The binder covers a patch of its target, a DUF1694 domain-containing protein from Bacillaceae, where an exposed β-strand runs beside an α-helix. The strand offers backbone groups for pairing, while the helix presents tyrosines, a valine, a methionine and a lysine. All the structures and binding effects described here come from computation, and none has been measured.

Target sequence: MARDVNEVLEHAIRGGLETKPAERRIFLTTIAERLHLALTINQVRSNVIYSEVERALKAKPNIQMFINGQLAYSDYNEYVKLAMINNIPYTVVSATTDTPFGLVIANQNMPVETNHPYIEDDIHKQDIERY

Starting binder, a 67-residue miniprotein: GELEFRVVLRSNNDEDDLQEIVHEIAQRLAEEEGVGEVRFLVKFESDDRDVTREDIEEMLREQVAQQ

Structure prediction before any mutation:
């Protein structure tokens, strides 16, 4: 069982994959250096709307949002509304259980300056541990 | 394998209803095409006309055909 996201990435790489293909699997097609925010599947499903999402969707430069197709539309529709209000493109990727993450917000082509895109509340920790 | 939908809807309809209809139809079309990833860039603008589900489906099917 993984204790944190770094351990999730190490496990994905242990399967013989190069770092970037493993990151793209974990981060719903994007890579760690581009992340503004990553929510786990149950963080997206929770009754709480994470205000950090709106803050991230207002980040510059050009950004985009990816959603794990495993989620039902009702799990993420409020976040899609925020993306549309801010003119942010979003992609629903093929449903996958090969990642603990349900929603990521990232620069389209450039690294971000910050490197801790997680909200490490109890839901996050439980999802990472159970992954 | 991905589909992209660039949607500008000019209508009098409720935007939450349009959002759900666009998403539902787009996902169904992606399933029909065997595509697992769907990218959206969606904008709603106010207008005096109503837009039907059939109008939306026709528009989205045309975008699929052009890809």
């Amino acid at each position: 069982m993984a204790r944190d996201v770094n351990e999730v990435l190490e496990h994905a790489i242990r399967g013989g994959l190069e770092t970037k293909p493993a990151e793209r699997r974990i981060f719903l097609t994007t890579i760690a250096e581009r992340l503004h925010l990553a929510l786990t599947i149950n963080q997206v499903r929770s009754n709480v709307i994470y205000s950090e999402v709106e803050r991230a969707l207002k980040a510059k430069p050009n950004i985009q949002m990816f959603i794990n197709g495993q989620l039902a539309y009702s799990d993420y529709n409020e976040y899609v509304k925020l993306a549309m209000i801010n003119n942010i493109p979003y992609t629903v990727v093929s449903a996958t259980t090969d990642t603990p993450f349900g929603l990521v917000i990232a620069n389209q082509n450039m690294p971000v300056e910050t490197n801790h895109p997680y909200i490490e509340d109890d839901i996050h920790k439980q999802d990472i541990e159970r992954y | 394998g991905e589909l992209e939908f660039r949607v500008v809807l000019r209508s009098n309809n409720d935007e939450d209803d349009l959002q759900e209809i666009v998403h539902e139809i787009a996902q169904r079309l992606a399933e029909e095409e065997g595509v697992g990833e769907v990218r959206f860039l969606v904008k709603f603008e106010s207008d005096d006309r109503d837009v039907t589900r059939e109008d939306i489906e026709e528009m989205l099917r045309e975008q699929v055909a052009q890809q």

In the starting model, the binder's second strand lies along the target's strand. Binder V38 and F40 make backbone hydrogen bonds with target V92 and Y90, and binder G36, in the preceding loop, continues the pairing with target S94. Farther along, binder V42 and F44 lean against target M84. The binder's first helix covers the rest of the patch, with its D16 forming a salt bridge to target K81 and its Q19, E20 and H23 gathered around target Y73.

Round 1 makes the swap E37Q in the binder's second strand, and it is predicted to improve binding. The glutamate rests against target V93, and the glutamine keeps that contact while also reaching target T91. The two side chains are nearly the same size, so a plausible reading is that a neutral amide settles onto this uncharged stretch more easily than a carboxylate, which is costly to strip of water. E37Q is carried forward in the running best.

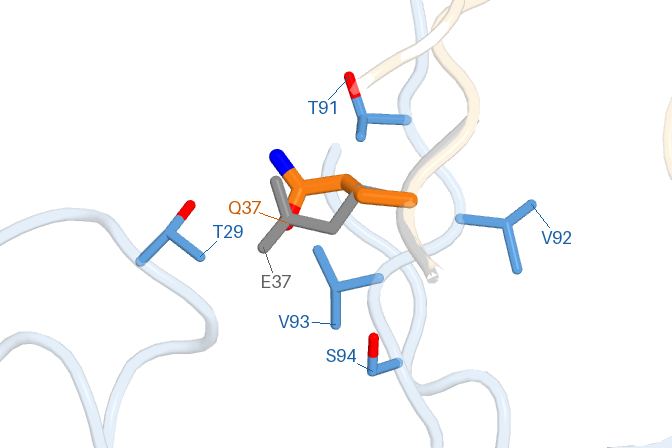
The binder swap E37Q, with the old side chain in gray, the new one in orange, and target T29, T91, V92, V93 and S94 in blue. Dashes in these pictures mark polar contacts in a single prediction; the text goes by what most predictions agree on, which may be fewer bonds.

With H23I in round 2, the modelled interaction gets weaker. This histidine on the binder's first helix lies against target Y73 and Y76 and hydrogen bonds to Y76. Isoleucine still touches both rings but has no polar atom for that bond. The neighbours adjust too: binder Q19 trades its hydrogen bonds to target Y73 and the N77 backbone for a bond to target Y90, and binder D16 picks up target Y73. The tyrosines seem to prefer a partner that can engage their hydroxyls as well as their rings, and the histidine stays.

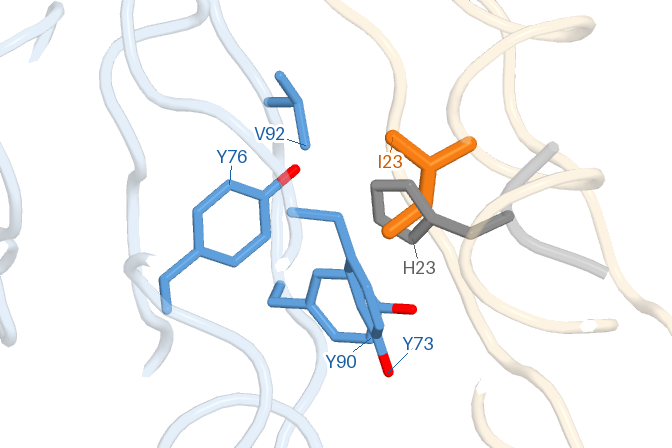
H23I on the binder, shown with target Y73, Y76, Y90 and V92.

Round 3 brings Q27L, a turn farther along the same helix, and predicted binding is much stronger. The glutamine only grazes target Y76 and V92, whereas leucine sits properly against V92. That valine belongs to the strand the binder already pairs with, so the leucine probably buries hydrophobic surface in a spot that ties the binder's helix to the paired strands. The running best now carries E37Q and Q27L.

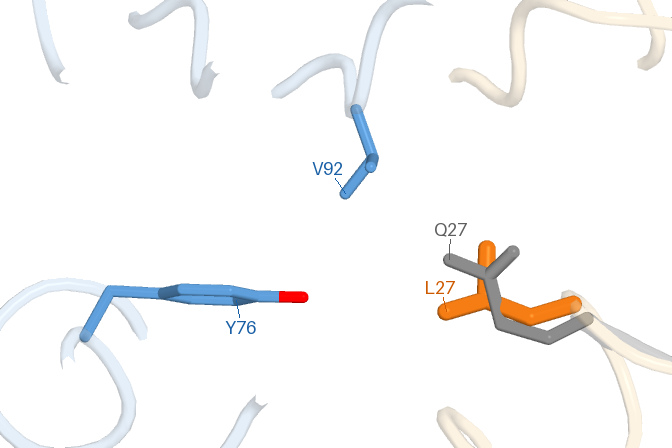
Binder Q27L beside target Y76 and V92.

Round 4 combines R39E, V42G and F44Y along the binder's second strand, and the set is predicted to impair binding severely. The arginine hydrogen bonds to target Q64 and lies across target P89, while glutamate merely brushes the target's strand. Both G42 and Y44 fall almost out of contact with target M84, and a new contact between binder L41 and target N87 does not compensate. Uncovering the methionine could be costly, as could putting a flexible glycine in a strand or reversing a charge, but this round cannot separate those effects. None of the swaps is kept.

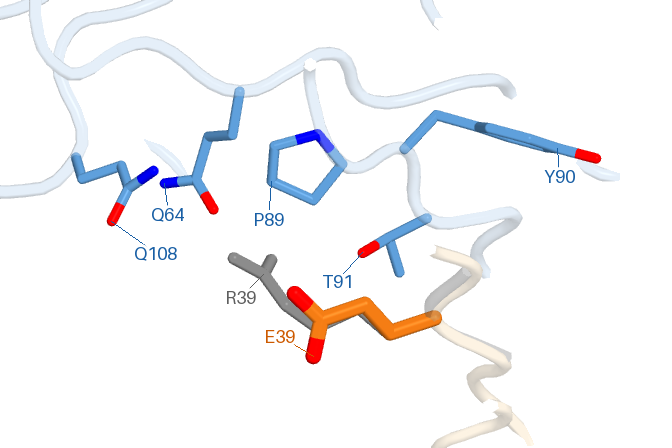
The binder's R39E swap, with target Q64, P89, Y90, T91 and Q108.

In round 5, D16I makes the modelled interaction much weaker. Near the start of the binder's first helix, the aspartate both touches target K81 and pairs with its positive charge. Isoleucine preserves the touch but loses the salt bridge. Binder L27 also slips off target V92, which may reflect a shift of the helix, while binder R39 gains contact with target T91. The likely lesson is that the charge matters here and nonpolar bulk is no substitute, so D16 remains.

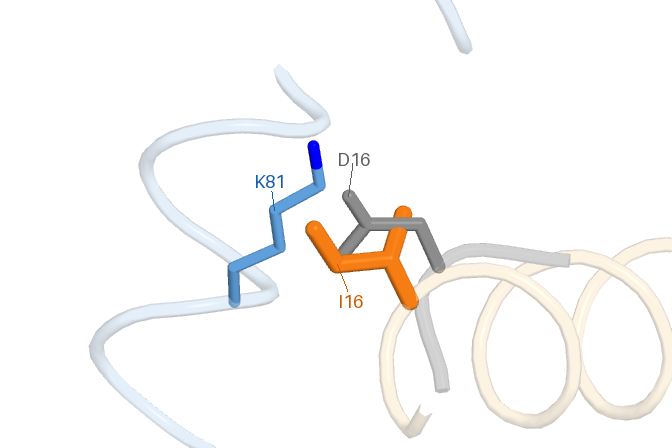
D16I on the binder, next to target K81.

Q19R, the swap in round 6, is predicted to impair binding. In the running best, this binder glutamine nestles among target Y73, V80, K81 and M84, with hydrogen bonds to Y73 and the backbone of target N77. Arginine still reaches V80, K81 and M84, but gives up those bonds and the contact with Y73. It also brings a positive charge close to the target's lysine, in a rather hydrophobic spot, which probably adds to the cost. The swap is dropped.

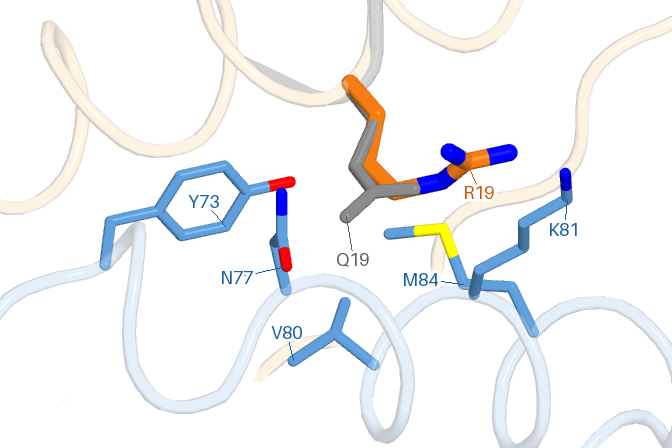
Binder Q19R among target Y73, N77, V80, K81 and M84.

Round 7 tries V42A, and predicted binding is weaker. Valine reaches from the binder's strand to target M84, while the shorter alanine hardly meets it. With no other contact changing, this suggests that hydrophobic bulk against the methionine is useful, although valine's greater liking for strands may also contribute. It also makes V42G a plausible part of the loss in round 4. The running best is unchanged.

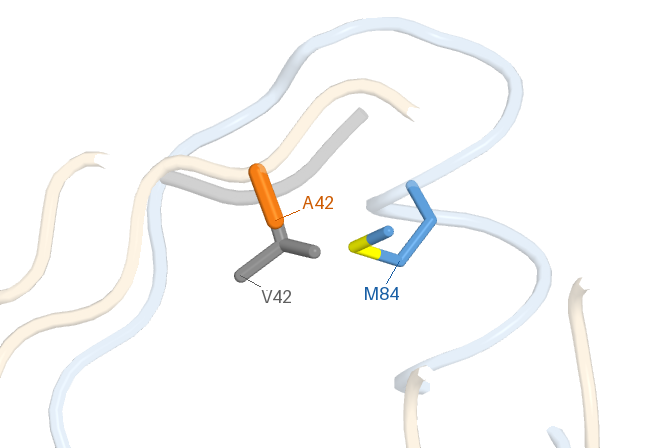
The V42A swap on the binder, with target M84.

Round 8 puts D16I, H23Y and R39E together, and the modelled interaction gets far weaker. Beforehand, binder D16 pairs with target K81, binder H23 hydrogen bonds to target Y76 and Y90, and binder R39 bonds to target Q64. The variant cannot be placed reliably on the target, so there are no new contacts to interpret. D16I was very damaging alone and might be enough to account for this result, which leaves the separate effects of H23Y and R39E unknown. All three are discarded.

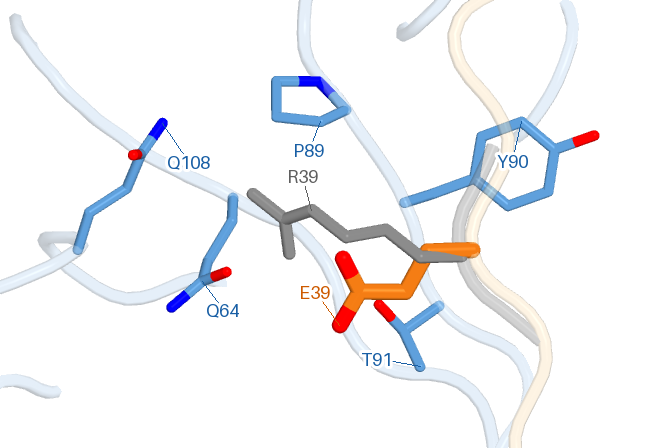
Binder R39E, with the variant laid onto the earlier design's pose, near target Q64, P89, Y90, T91 and Q108.

L27T, in round 9, is predicted to impair binding greatly. The binder's leucine rests on target V92, but threonine makes no lasting contact with the target. It is shorter, partly polar and branched at the β-carbon, so it probably fails to span the gap and suits the helix less well. This agrees with round 3, where the polar glutamine made little use of the same valine. Leucine is retained.

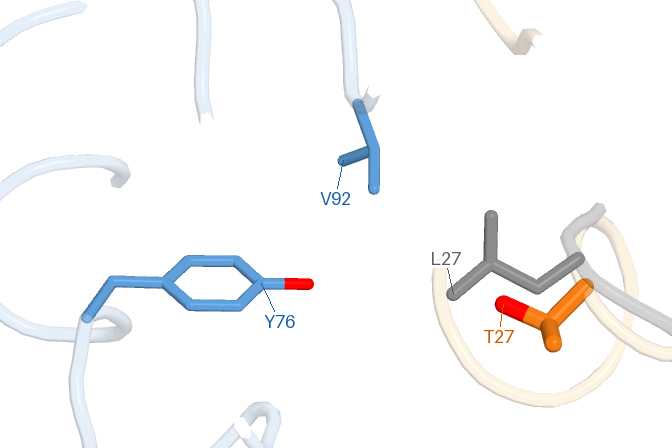
L27T on the binder's first helix, with target Y76 and V92.

Round 10 makes the swap L27P, and predicted binding is far weaker. Proline loses the contact with target V92, and because it lacks a backbone NH it is also likely to distort the helix. The changes spread accordingly: binder Q19 leaves target V80 and binder R39 loses its hydrogen bond to target Q64. Binder F40 now touches target V92, but that apparently cannot replace the leucine, which stays in the running best.

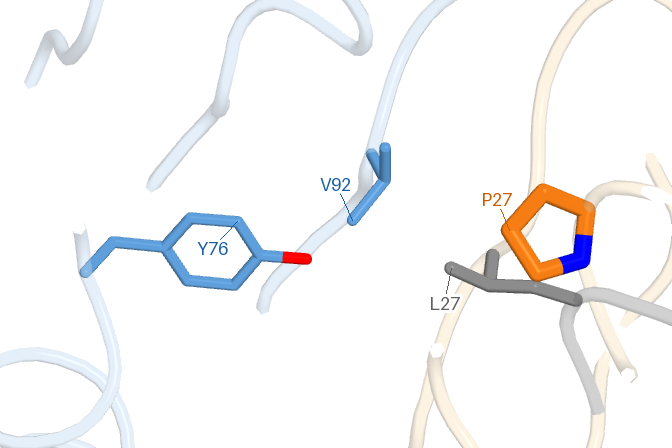
Target Y76 and V92 alongside the binder swap L27P.

In round 11, L41Y leaves predicted binding about the same. On the binder's second strand, leucine and tyrosine both lie against target P89, and the only addition is a contact between binder R39 and target T91. The position seems to have room for a ring, but the extra size and the hydroxyl find no new partner. The running best keeps L41.

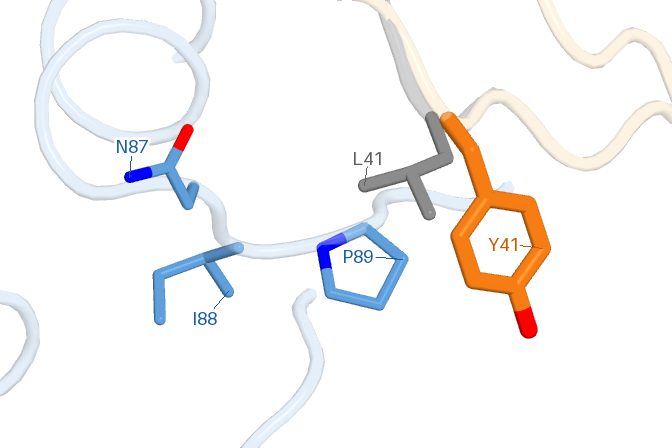
Binder L41Y by target N87, I88 and P89.

With R39P in round 12, the modelled interaction becomes much weaker. Proline touches target T91 in place of the arginine's contacts with target Q64 and P89. Elsewhere, binder F40 gains target V92 and binder Q19 loses target V80. The lost arginine contacts need not be the cause, since position 39 lies between binder V38 and F40, whose backbones pair with the target. Proline's constrained ring fits poorly in the middle of a strand and may well disturb its geometry. The swap is not kept.

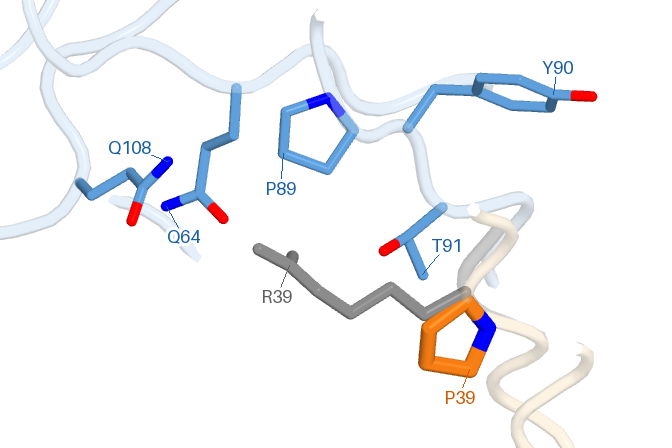
R39P on the binder, drawn with target Q64, P89, Y90, T91 and Q108.

Round 13 groups D16A, Q19D and E20Q on the binder's first helix, and together they are predicted to impair binding sharply. Alanine loses the salt bridge and scarcely reaches target K81. The aspartate at 19 still bonds to target Y73 and touches K81 and M84, but no longer meets target V80 or the N77 backbone, and it forms no replacement salt bridge. Glutamine at 20 rests on target Y73 as the glutamate did. Round 5 makes the loss of binder D16 a natural suspect, though a carboxylate beside the methionine may hurt as well. The running best stands.

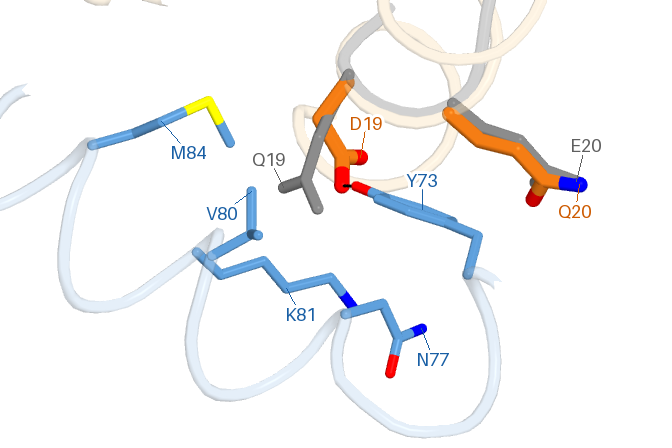
The binder swaps Q19D and E20Q, with target Y73, N77, V80, K81 and M84.

Round 14 groups Q19L, E20S and V42I, and predicted binding is stronger. Leucine gives up the glutamine's hydrogen bonds and lies against target Y73 and M84, serine keeps the contact with Y73, and isoleucine keeps the one with M84. Around them, binder E15 now meets target K81 and binder D16 gains hydrogen bonds to target Y73 and N77. Binder H23 loses its bond to target Y76, and binder F44 eases away from the methionine.

One reading is that leucine and isoleucine give target M84 a better hydrophobic cover while binder D16 takes over the polar work. No variant isolates any of these swaps, so the gain belongs to the set, and all three join the running best.

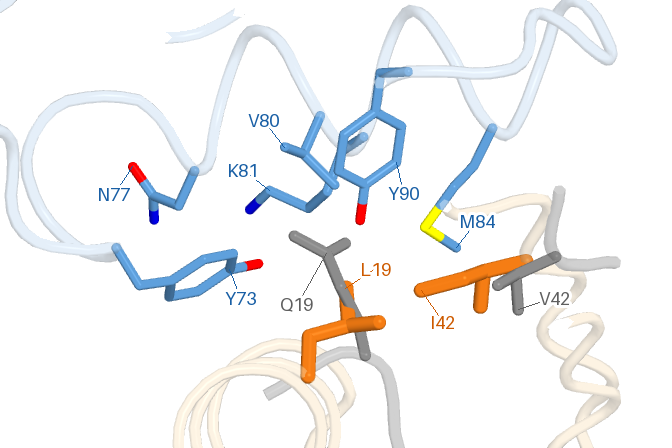
Q19L and V42I on the binder, with target Y73, N77, V80, K81, M84 and Y90.

F44E follows in round 15, and the modelled interaction gets weaker. By now this binder phenylalanine only skims target M84, and glutamate holds no stable contact at all. Binder E15 gains contact with M84 and binder I42 with target Y90, so the contacts do not readily explain the loss. A charge may be unwelcome at the rim of the hydrophobic patch, or the ring may support the binder's own fold. F44 stays.

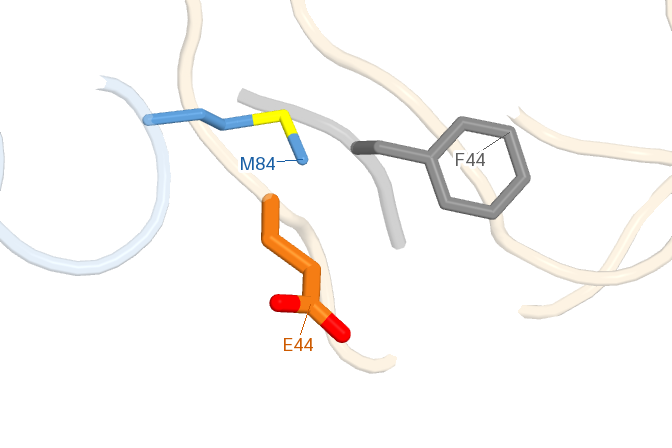
Binder F44E, shown with target M84.

Round 16 tries R39M, which makes no appreciable difference to predicted binding. Methionine loses the hydrogen bond to target Q64 and only lightly touches target P89, Y90 and T91. The contacts that binder E15 and D16 gained in round 14 also disappear. Neither those contacts nor the arginine's bond therefore looks essential, which supports reading R39P as a backbone problem. The running best keeps its arginine.

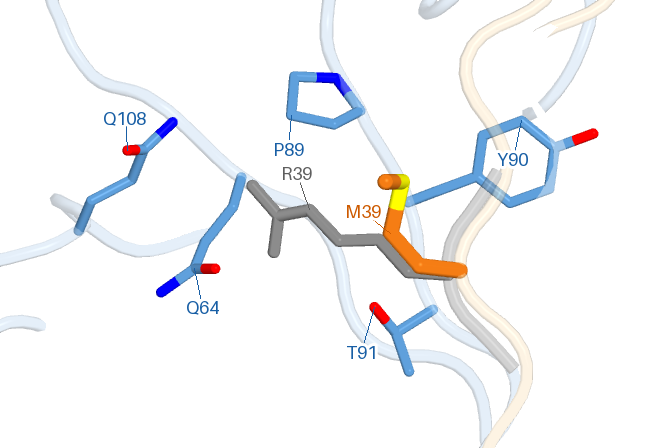
The binder's R39M swap near target Q64, P89, Y90, T91 and Q108.

The best design overall is the one from round 14, carrying Q19L, E20S, Q27L, E37Q and V42I. Its predicted binding is much stronger than that of the starting design, and its interface is modelled with confidence.

Final binder sequence: GELEFRVVLRSNNDEDDLLSIVHEIALRLAEEEGVGQVRFLIKFESDDRDVTREDIEEMLREQVAQQ

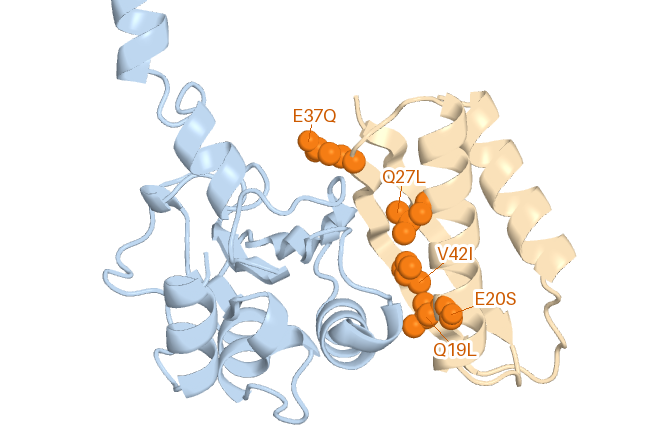
The whole final complex, with the target in pale blue, the binder in pale orange and the side chains that differ from the start as orange spheres.

Against this target, the predictions favor a binder that pairs its backbone with target Y90, V92 and S94 and lays a helix over the neighbouring surface. On that helix, the clearest preferences are a leucine at binder position 27 to reach target V92 and an aspartate at 16 to pair with target K81. Histidine at 23, able to hydrogen bond among the target's tyrosines, does better than isoleucine. Target M84 is best served by hydrophobic side chains, with at least a valine's bulk at binder 42, and binder L19, S20 and I42 are favored as a set. On the binder's strand, neutral glutamine beats glutamate at 37, while 39 tolerates methionine and 41 tolerates tyrosine. The predictions argue against proline in the contacting helix or strand, losing the charge at 16, a short or polar side chain at 27, a small one at 42, and charges near the target's methionine such as arginine at 19 or glutamate at 44.